The target was the UPF0337 protein Atu4724: MDWNRVEGNWKQMKGKVKEQWGKLTDDDLDVINGKREQLEGKIQERYGYEKDRTKKDIDDWYGRQGW

The starting antibody Fv, numbered sequentially along each chain, was: VH: QVQLVESGGGVVRPGRSLRLSCAASGFTFSSYEMNWVRQAPGKGLEWVAYITSRRSVAYYRDSVKGRFTISRDDSKNTLYLQMNSLRTEDTAVYYCAREATFGTRSGFYYTIMDVWGLGTTVTVSS VL: DIVMTQSPLSLSVTPGEPASISCRSSQSLLLGPDENFLDWYLQKPGHSPQLLIYLASNRFSGVPDRFSGSGSGTEYTLKISRVEAEDVGVYYCMQLLEILETFGQGTKLEIK

Co-folded model of the target and the binder:
Amino acid sequence: MDWNRVEGNWKQMKGKVKEQWGKLTDDDLDVINGKREQLEGKIQERYGYEKDRTKKDIDDWYGRQGW
Amino acid sequence: QVQLVESGGGVVRPGRSLRLSCAASGFTFSSYEMNWVRQAPGKGLEWVAYITSRRSVAYYRDSVKGRFTISRDDSKNTLYLQMNSLRTEDTAVYYCAREATFGTRSGFYYTIMDVWGLGTTVTVSS
Amino acid sequence: DIVMTQSPLSLSVTPGEPASISCRSSQSLLLGPDENFLDWYLQKPGHSPQLLIYLASNRFSGVPDRFSGSGSGTEYTLKISRVEAEDVGVYYCMQLLEILETFGQGTKLEIK
């Protein structure tokens, strides 16, 4: 999986991310700016998930996209 | 009624600075992402800079990065472009453009520049 | 940067005749299964640009149905089925797949 594709297309990918994690605000998405570690931190902050679950959820989400 | 009006263009020597303004009216400015696009005399359109609806993130084409700063003041409904260390190749008409964002069928965000200003002319010459 | 290449750079068309403008990208603009991140703009003489087509094939509000867009991946076409005098201007394709948006060089349409 190549996270660089998400980062390079972040302007468009924000929609897919918000679709999956609806508690993220548009301001959160701008702060994340396509950085995986920032996405992890915001998901943990808004959802209260543990680190390992958050990493797994992101990996599973990416795997379902078929990119 | 939706309108964008640029100002602040002029004739300056290389190495000088100018600040462009884009006054917005007829819509909720703070809800829209904004661009600067320029057009050199007799040439095509060239994207310059983009700022999100919150002032947290700005993007620039490589040739202006470090010299130009895009900013916005939502309380004044105004977009800015601070242009430092101007070069002759920066000579152009500068447009501001509003971006409308919507979700695609597949769930991506898609943006269109649906409203453009009339442009302001910047001439950099010795 | 994604390089956008238009052809022709200029064309002259008799009113009522069709016109076709091509746009090629240096890499695919397709995202997901079927969405192409490509817009078409028209700049009429003395005016600022206006949007014609978005998502490669969707006409923007108020754009006449004589304009159509097609293509996928790296090759796109704008067609005007019957050119009218008001269609004079410069047509630009633009990619918006990458944050650093880029335009083609433009295609000038004139009336014979």
């Amino acid at each position: 999986m190549d996270w660089n594709r998400v980062e390079g297309n972040w302007k468009q990918m924000k929609g897919k991310v918000k679709e999956q994690w609806g508690k993220l605000t548009d301001d959160d998405l701008d702060v994340i700016n396509g950085k995986r570690e920032q996405l992890e931190g915001k998901i943990q902050e808004r959802y209260g998930y543990e680190k390992d679950r958050t990493k797994k959820d992101i990996d599973d989400w990416y795997g379902r996209q078929g990119w | 009624q939706v309108q964008l009006v640029e100002s602040g263009g002029g004739v300056v020597r290389p190495g000088r600075s100018l600040r462009l303004s884009c006054a917005a009216s007829g819509f909720t400015f703070s809800s829209y992402e904004m661009n600067w696009v320029r057009q050199a005399p007799g040439k095509g359109l060239e994207w310059v800079a983009y700022i999100t609806s919150r002032r947290s993130v700005a993007y620039y084409r490589d040739s202006v990065k470090g010299r130009f700063t895009i900013s916005r003041d939502d309380s004044k409904n105004t977009l800015y472009l601070q242009m430092n260390s101007l070069r002759t190749e920066d000579t152009a008409v500068y447009y501001c453009a509003r971006e409308a964002t919507f979700g695609t069928r597949s769930g991506f965000y898609y943006t269109i520049m649906d409203v453009w200003g009339l442009g302001t002319t910047v001439t950099v010459s010795s | 940067d994604i390089v956008m290449t238009q052809s022709p750079l200029s064309l002259s068309v008799t009113p009522g005749e069709p016109a076709s403008i091509s746009c090629r990208s240096s890499q695919s603009l397709l995202l997901g299964p079927d969405e192409n991140f490509l817009d078409w703009y028209l700049q009429k003489p003395g005016h600022s640009p206006q949007l014609l087509i978005y998502l490669a094939s969707n006409r923007f509000s108020g754009v006449p149905d004589r304009f159509s867009g097609s293509g996928s991946g790296t090759e796109y076409t704008l067609k005007i089925s019957r050119v009218e005098a008001e269609d004079v201007g410069v047509y630009y394709c633009m990619q918006l797949l990458e944050i650093l948006e880029t335009f083609g060089q433009g295609t000038k349409l004139e009336i014979k």

All structures and binding effects described here were predicted by computation, not measured in a laboratory.

What happened to predicted binding with H:T52R + H:S56R + H:E99Q + L:L97A was that it fell sharply. H: and L: mark the binder's heavy and light chains; unprefixed residues are the target's. H:Thr52 had hydrogen-bonded to Asp30, H:Glu99 had formed a salt bridge with Lys11, and L:Leu97 had rested against Asn9. The variant could not be placed reliably, so lost charge pairing and crowding by the arginines were only possible explanations.

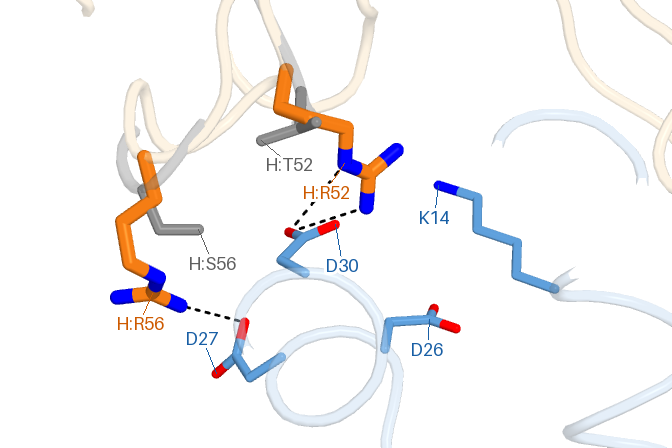
H:T52R + H:S56R near Lys14, Asp26, Asp27 and Asp30, with old side chains gray, new ones orange and target residues blue. Throughout, dashed lines are the polar contacts of just the one model drawn; the description keeps to bonds found in a majority of the models.

Model output for L:L96V + L:E98Q showed essentially unaltered binding, and the starting design stayed. L:Val96 preserved the hydrogen bond to Gln12, which came from the backbone and did not require leucine. L:Gln98, like the glutamate before it, only grazed Gly8 and Asn9.

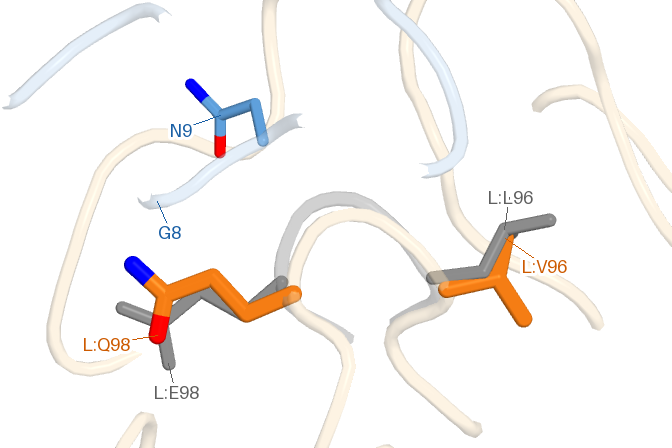
L:L96V + L:E98Q beside Gly8 and Asn9.

As a result of H:R54S + H:F108G + L:L97F, much predicted affinity was lost. H:Arg54 had paired with Asp27, while H:Phe108 in CDR-H3 had covered Gln12, Met13 and Lys16 on a target helix. No dependable complex emerged. Glycine removes the ring and loosens the backbone, a plausible cost that could not be separated from the other replacements.

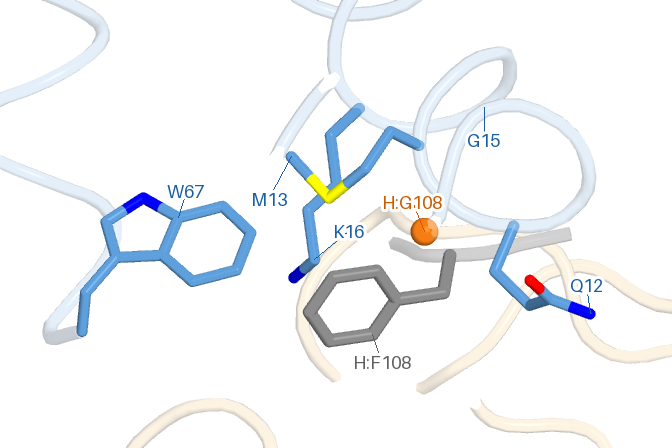
H:F108G beside Gln12, Met13, Lys16 and Trp67.

The model suggested that H:R54A + L:E101F left affinity far lower than before. Both replacements removed salt-bridging side chains, H:Arg54 opposite Asp27 and L:Glu101 opposite Lys11. Without a trustworthy structure, it was unclear which mattered more.

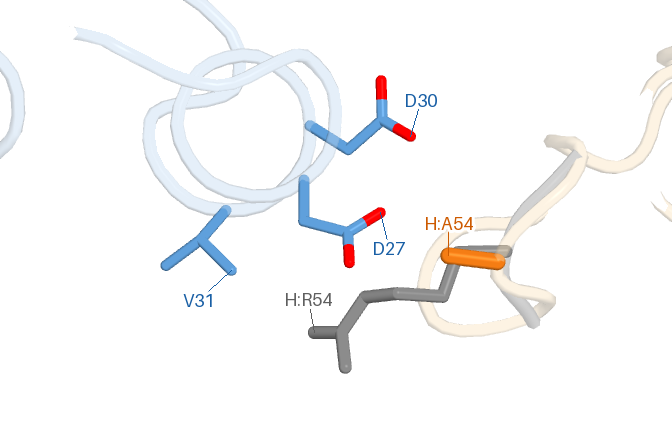
H:R54A laid onto the earlier design's pose, near Asp27, Asp30 and Val31.

With H:R54E + H:S56K + L:L31Y + L:F37R, computed binding went down steeply, and the binding mode was uncertain. H:Glu54 would have faced the like charge of Asp27, while L:Arg37 replaced a ring that had leaned on Gln12. Repulsion and lost packing may both have contributed.

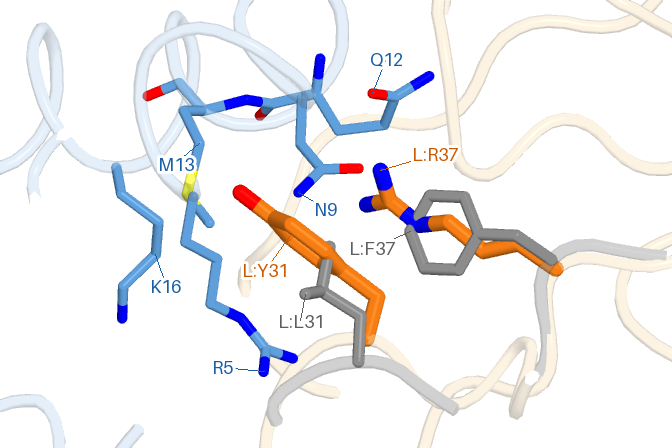
L:L31Y + L:F37R laid onto the earlier design's pose, near Arg5, Asn9 and Gln12.

For H:Y50F + H:Y109P + L:L30I, the model reported severely impaired binding and no reliable arrangement. H:Tyr109 had lain across Gln12, Lys14 and Gly15, hydrogen-bonding to Asp26 and, backbone to backbone, to Gln12. Proline lacks both the aromatic ring and a backbone NH, making it a likelier culprit than the conservative replacements beside Lys11 (H:Y50F) and Arg5 (L:L30I).

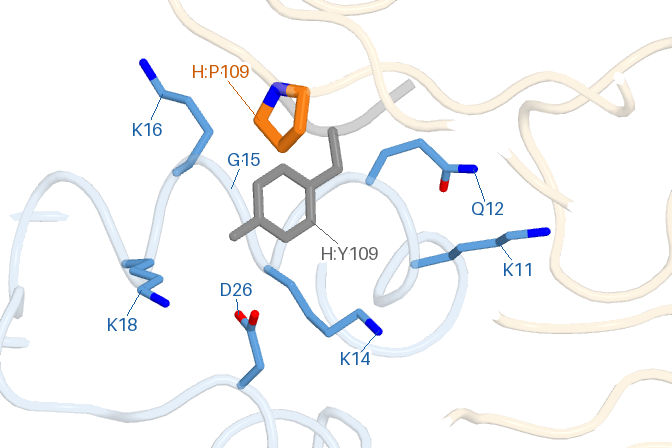
H:Y109P laid onto the earlier design's pose, near Gln12, Lys14, Gly15 and Asp26.

As a result of H:T52V + H:V57A + H:F108Y + L:F37L, predicted affinity was neither clearly gained nor lost, and the variant was not kept. H:Tyr108 added a hydrogen bond to Trp67, L:Leu37 still touched Gln12, L:Leu31 joined it there, and L:Ile99 made a backbone bond with Gly8. Meanwhile, CDR-H2 loosened: H:Val52 lost the hydrogen bond to Asp30, H:Ala57 lost contact, and H:Arg54 left Asp27. Gains and losses may have cancelled.

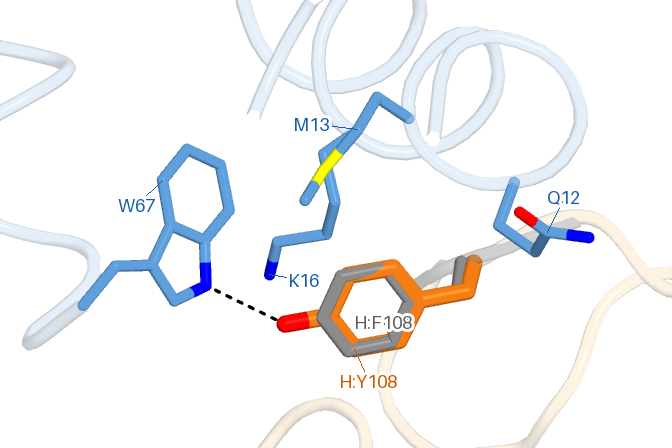
H:F108Y beside Gln12, Met13, Lys16 and Trp67.

The model suggested that H:E99Y + H:S106V + L:G32V + L:E101Q left affinity much lower. Both glutamates had formed salt bridges with Lys11, and the backbone of H:Ser106 had bonded to Lys16. The new geometry was unresolved, but neutralizing those acids while adding a bulky tyrosine could have left Lys11 poorly accommodated.

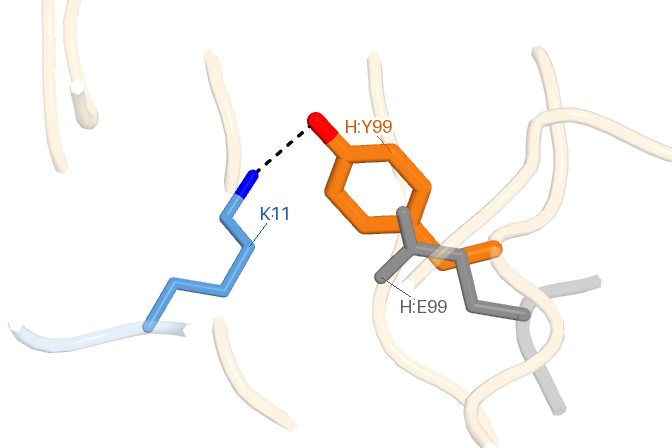
H:E99Y beside Lys11.

What happened to modelled binding with H:S53K + L:G32S + L:E101F was that it went up, making this the best design so far. H:Ser53 had made no lasting contact, whereas the longer, positive H:Lys53 reached Asp26 in a salt bridge. L:Ser32 remained off the target. L:Phe101 traded a salt bridge for packing against Lys11, which gained a salt bridge with H:Glu33 and a hydrogen bond with H:Tyr50; L:Leu31 also settled against Gln12. Lysine has a hydrocarbon stem as well as a charged tip, so a ring may suit it when nearby acids satisfy the charge. In hindsight, this cast suspicion on H:R54A in the earlier variant containing L:E101F.

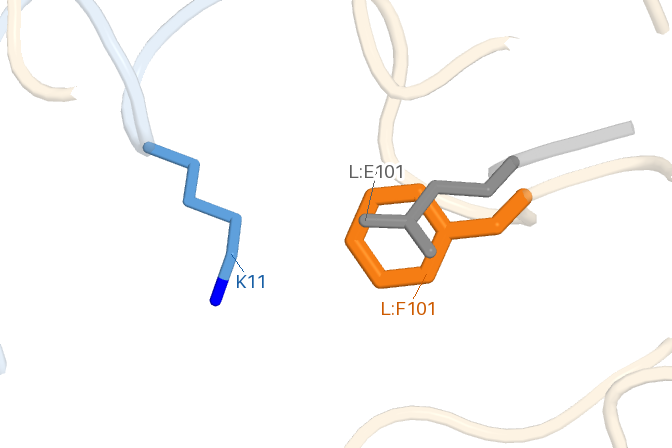
L:E101F beside Lys11.

Model output for H:F108Y + L:L100S, added to that design, showed improved binding, and both replacements were carried forward. H:Tyr108 retained the ring's contacts with Gln12, Met13, Lys16 and Trp67 and added a hydrogen bond to Trp67, although H:Tyr50 lost its bond to Lys11. Neither L:Leu100 nor L:Ser100 held the target, so the new hydroxyl was the more direct explanation, though it was not tested alone.

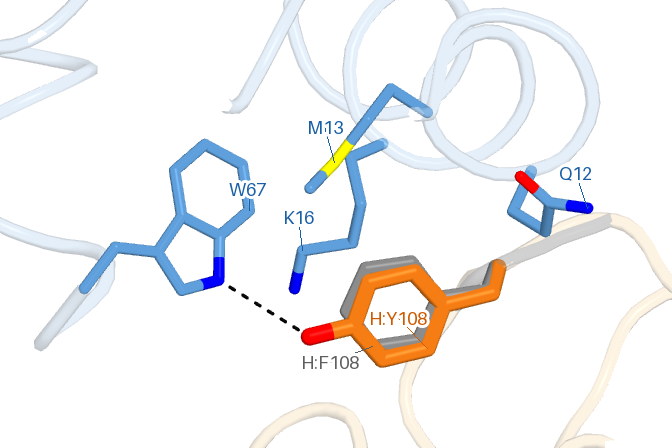
H:F108Y with Gln12, Met13, Lys16 and Trp67.

As a result of H:G103T + L:D34G + L:L96V + L:E98Q, predicted affinity was gained, and this became the best design so far. Contacts at the replaced positions did not explain it: the first two stayed off the target, and the last two behaved as in their earlier neutral test. Elsewhere, the backbone of L:Ser32 gained a hydrogen bond to Arg5, while L:Leu97 stopped packing against Asn9. An indirect adjustment of CDR-L1, perhaps allowed by L:Gly34, was one possibility.

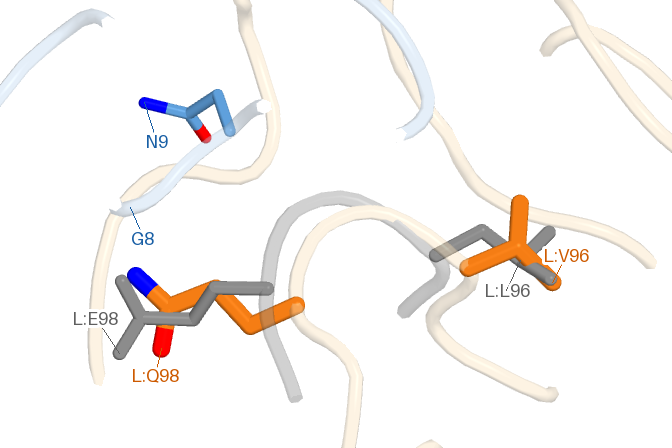
L:L96V + L:E98Q with Gly8 and Asn9.

The model suggested that H:T52Y + H:Y59S + H:E99Q + H:G107Q left affinity far below that of the best design so far, with no convincing complex. The old residues had engaged Asp30, Asn33, Lys11 and the backbone of Lys16, respectively. Every variant that replaced H:Glu99 had fared badly, suggesting that its charge mattered, although other replacements always accompanied it.

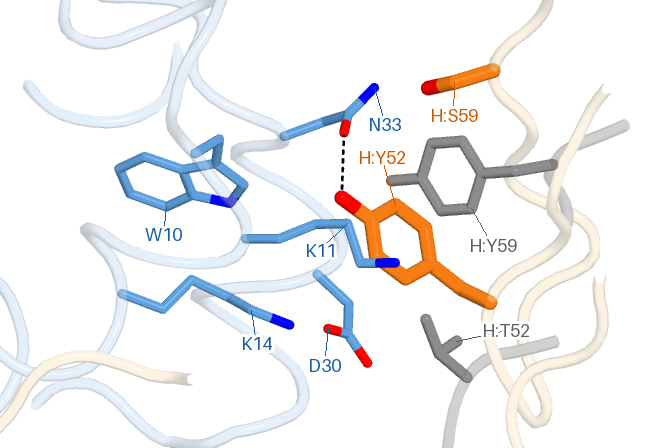
H:T52Y + H:Y59S near Lys11, Lys14, Asp30 and Asn33.

With H:Y50F + H:Y109R + L:F101I, predicted binding dropped heavily. H:Tyr50 and L:Phe101 had both pressed against Lys11, and H:Tyr109 against Lys14 and Gly15. Arginine would have brought positive charge toward Lys14, and isoleucine offers no flat face to Lys11. These remained inferences, since the variant's placement was unreliable.

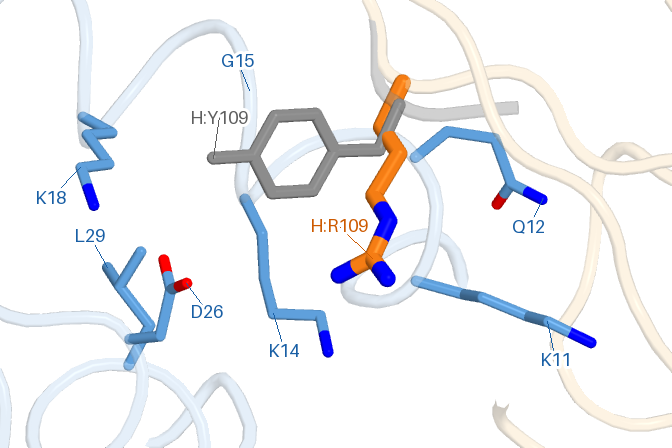
H:Y109R near Gln12, Lys14, Gly15, Lys18 and Asp26.

For H:V57T + H:Y59H + H:Y109Q + L:F37S, the model returned greatly impaired binding. Hydrogen bonds were plentiful: H:Thr57 reached the backbone of Asp30, H:His59 held Asn33, and L:Ser37 bonded to Gln12. However, H:Gln109 kept only its backbone bond, the packing by H:Val57 and L:Phe37 disappeared, and backbone bonds from L:Ser32 to Arg5 and L:Leu97 to Gln12 were lost. Polar groups must give up water to bond with a partner, which may be why they compensated poorly for lost packing.

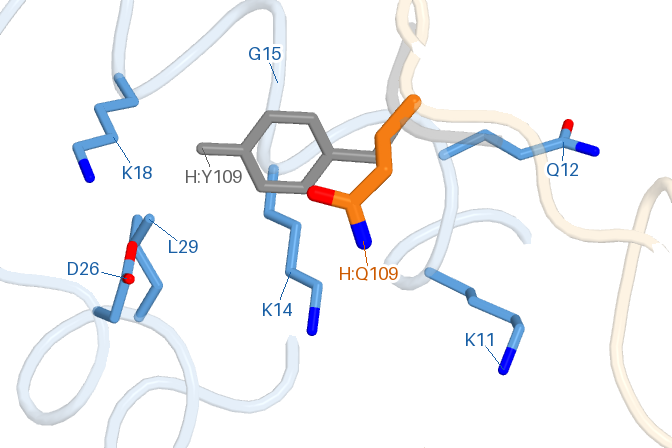
H:Y109Q near Gln12, Lys14, Gly15 and Asp26.

As a result of H:Y108F + L:L97F + L:F101Y, a great deal of computed affinity was lost. H:Phe108 still touched Trp67 but no longer hydrogen-bonded to it. L:Phe97 lay against Asn9 and moved its backbone bond there from Gln12, while L:Ser32 released Arg5. L:Tyr101 stayed against Lys11, which gained a hydrogen bond from H:Thr111. These modest exchanges did not fully explain so large a decline.

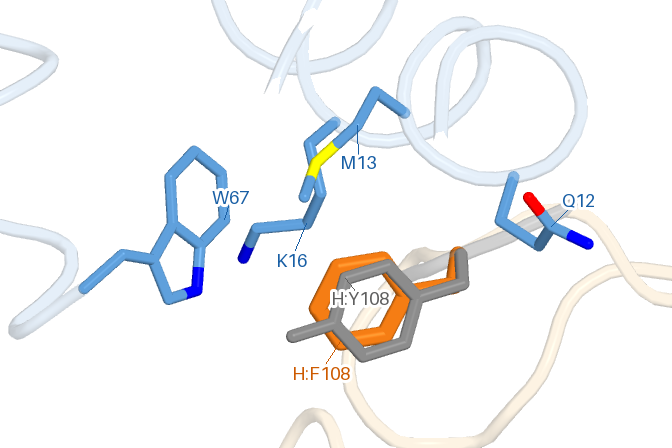
H:Y108F beside Gln12, Met13, Lys16 and Trp67.

The model suggested that H:R54L + H:R55L + H:Y109H + L:L97Y left affinity far lower than before. Both leucines touched Asp27, but could not replace its salt bridge with H:Arg54. H:His109 preserved the tyrosine's contacts, and L:Tyr97 made backbone bonds to Asn9 and Gln12, while L:Ser32 again lost Arg5. Surrounding an aspartate with hydrocarbon in place of positive charge was a plausible penalty.

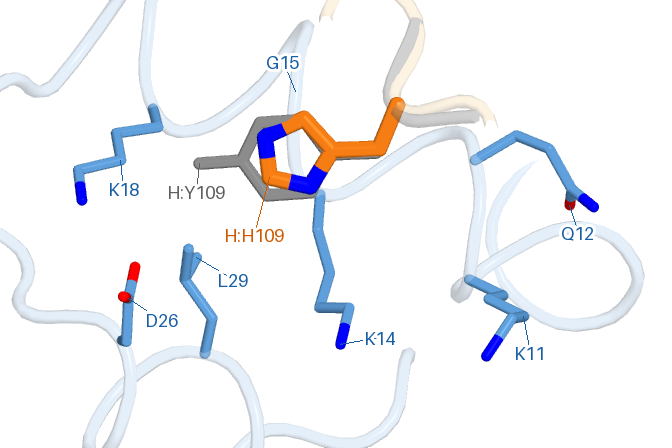
H:Y109H near Gln12, Lys14, Gly15 and Asp26.

The best design overall carried H:S53K + H:G103T + H:F108Y + L:G32S + L:D34G + L:L96V + L:E98Q + L:L100S + L:E101F. It was predicted to bind far better than the start, with a confidently modelled interface.

Its sequence was: VH: QVQLVESGGGVVRPGRSLRLSCAASGFTFSSYEMNWVRQAPGKGLEWVAYITKRRSVAYYRDSVKGRFTISRDDSKNTLYLQMNSLRTEDTAVYYCAREATFTTRSGYYYTIMDVWGLGTTVTVSS VL: DIVMTQSPLSLSVTPGEPASISCRSSQSLLLSPGENFLDWYLQKPGHSPQLLIYLASNRFSGVPDRFSGSGSGTEYTLKISRVEAEDVGVYYCMQVLQISFTFGQGTKLEIK

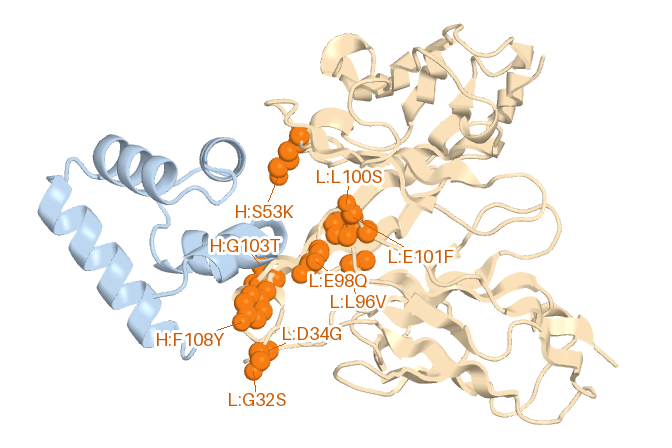
The whole final complex, with the target pale blue, the binder pale orange and side chains that differ from the start as orange spheres.

The predictions favored a binder that matched both charged regions of this target. Lys11 and Lys14 were met by acids, with H:Glu33 serving both and H:Glu99 serving Lys11, while H:Tyr50, H:Thr111 and L:Phe101 packed around Lys11. Asp26 and Asp27 were met by the long, positive H:Lys53 and H:Arg54. Nearby, the compact H:Thr52 and H:Val57 rested against Asp30, and H:Tyr59 bonded to Asn33.

Along the helix from Gln12 to Lys16, they favored tyrosines in CDR-H3: H:Tyr108 to cover the surface and bond to Trp67, and H:Tyr109 to lie over Lys14 and Gly15. The hydrophobic L:Leu31 and L:Phe37 flanked Gln12, and backbone hydrogen bonds to Arg5, Gln12 and Lys16 suggested that loop shape mattered too.

They disfavored variants that replaced H:Arg54, H:Glu99 or H:Tyr109, removed the ring at heavy-chain position 108, or replaced L:Leu97 with alanine or an aromatic residue. Because replacements always came in groups, these were recurring patterns rather than isolated effects. Overall, the predictions favored adding complementary charges and hydrogen bonds while keeping the aromatic packing intact.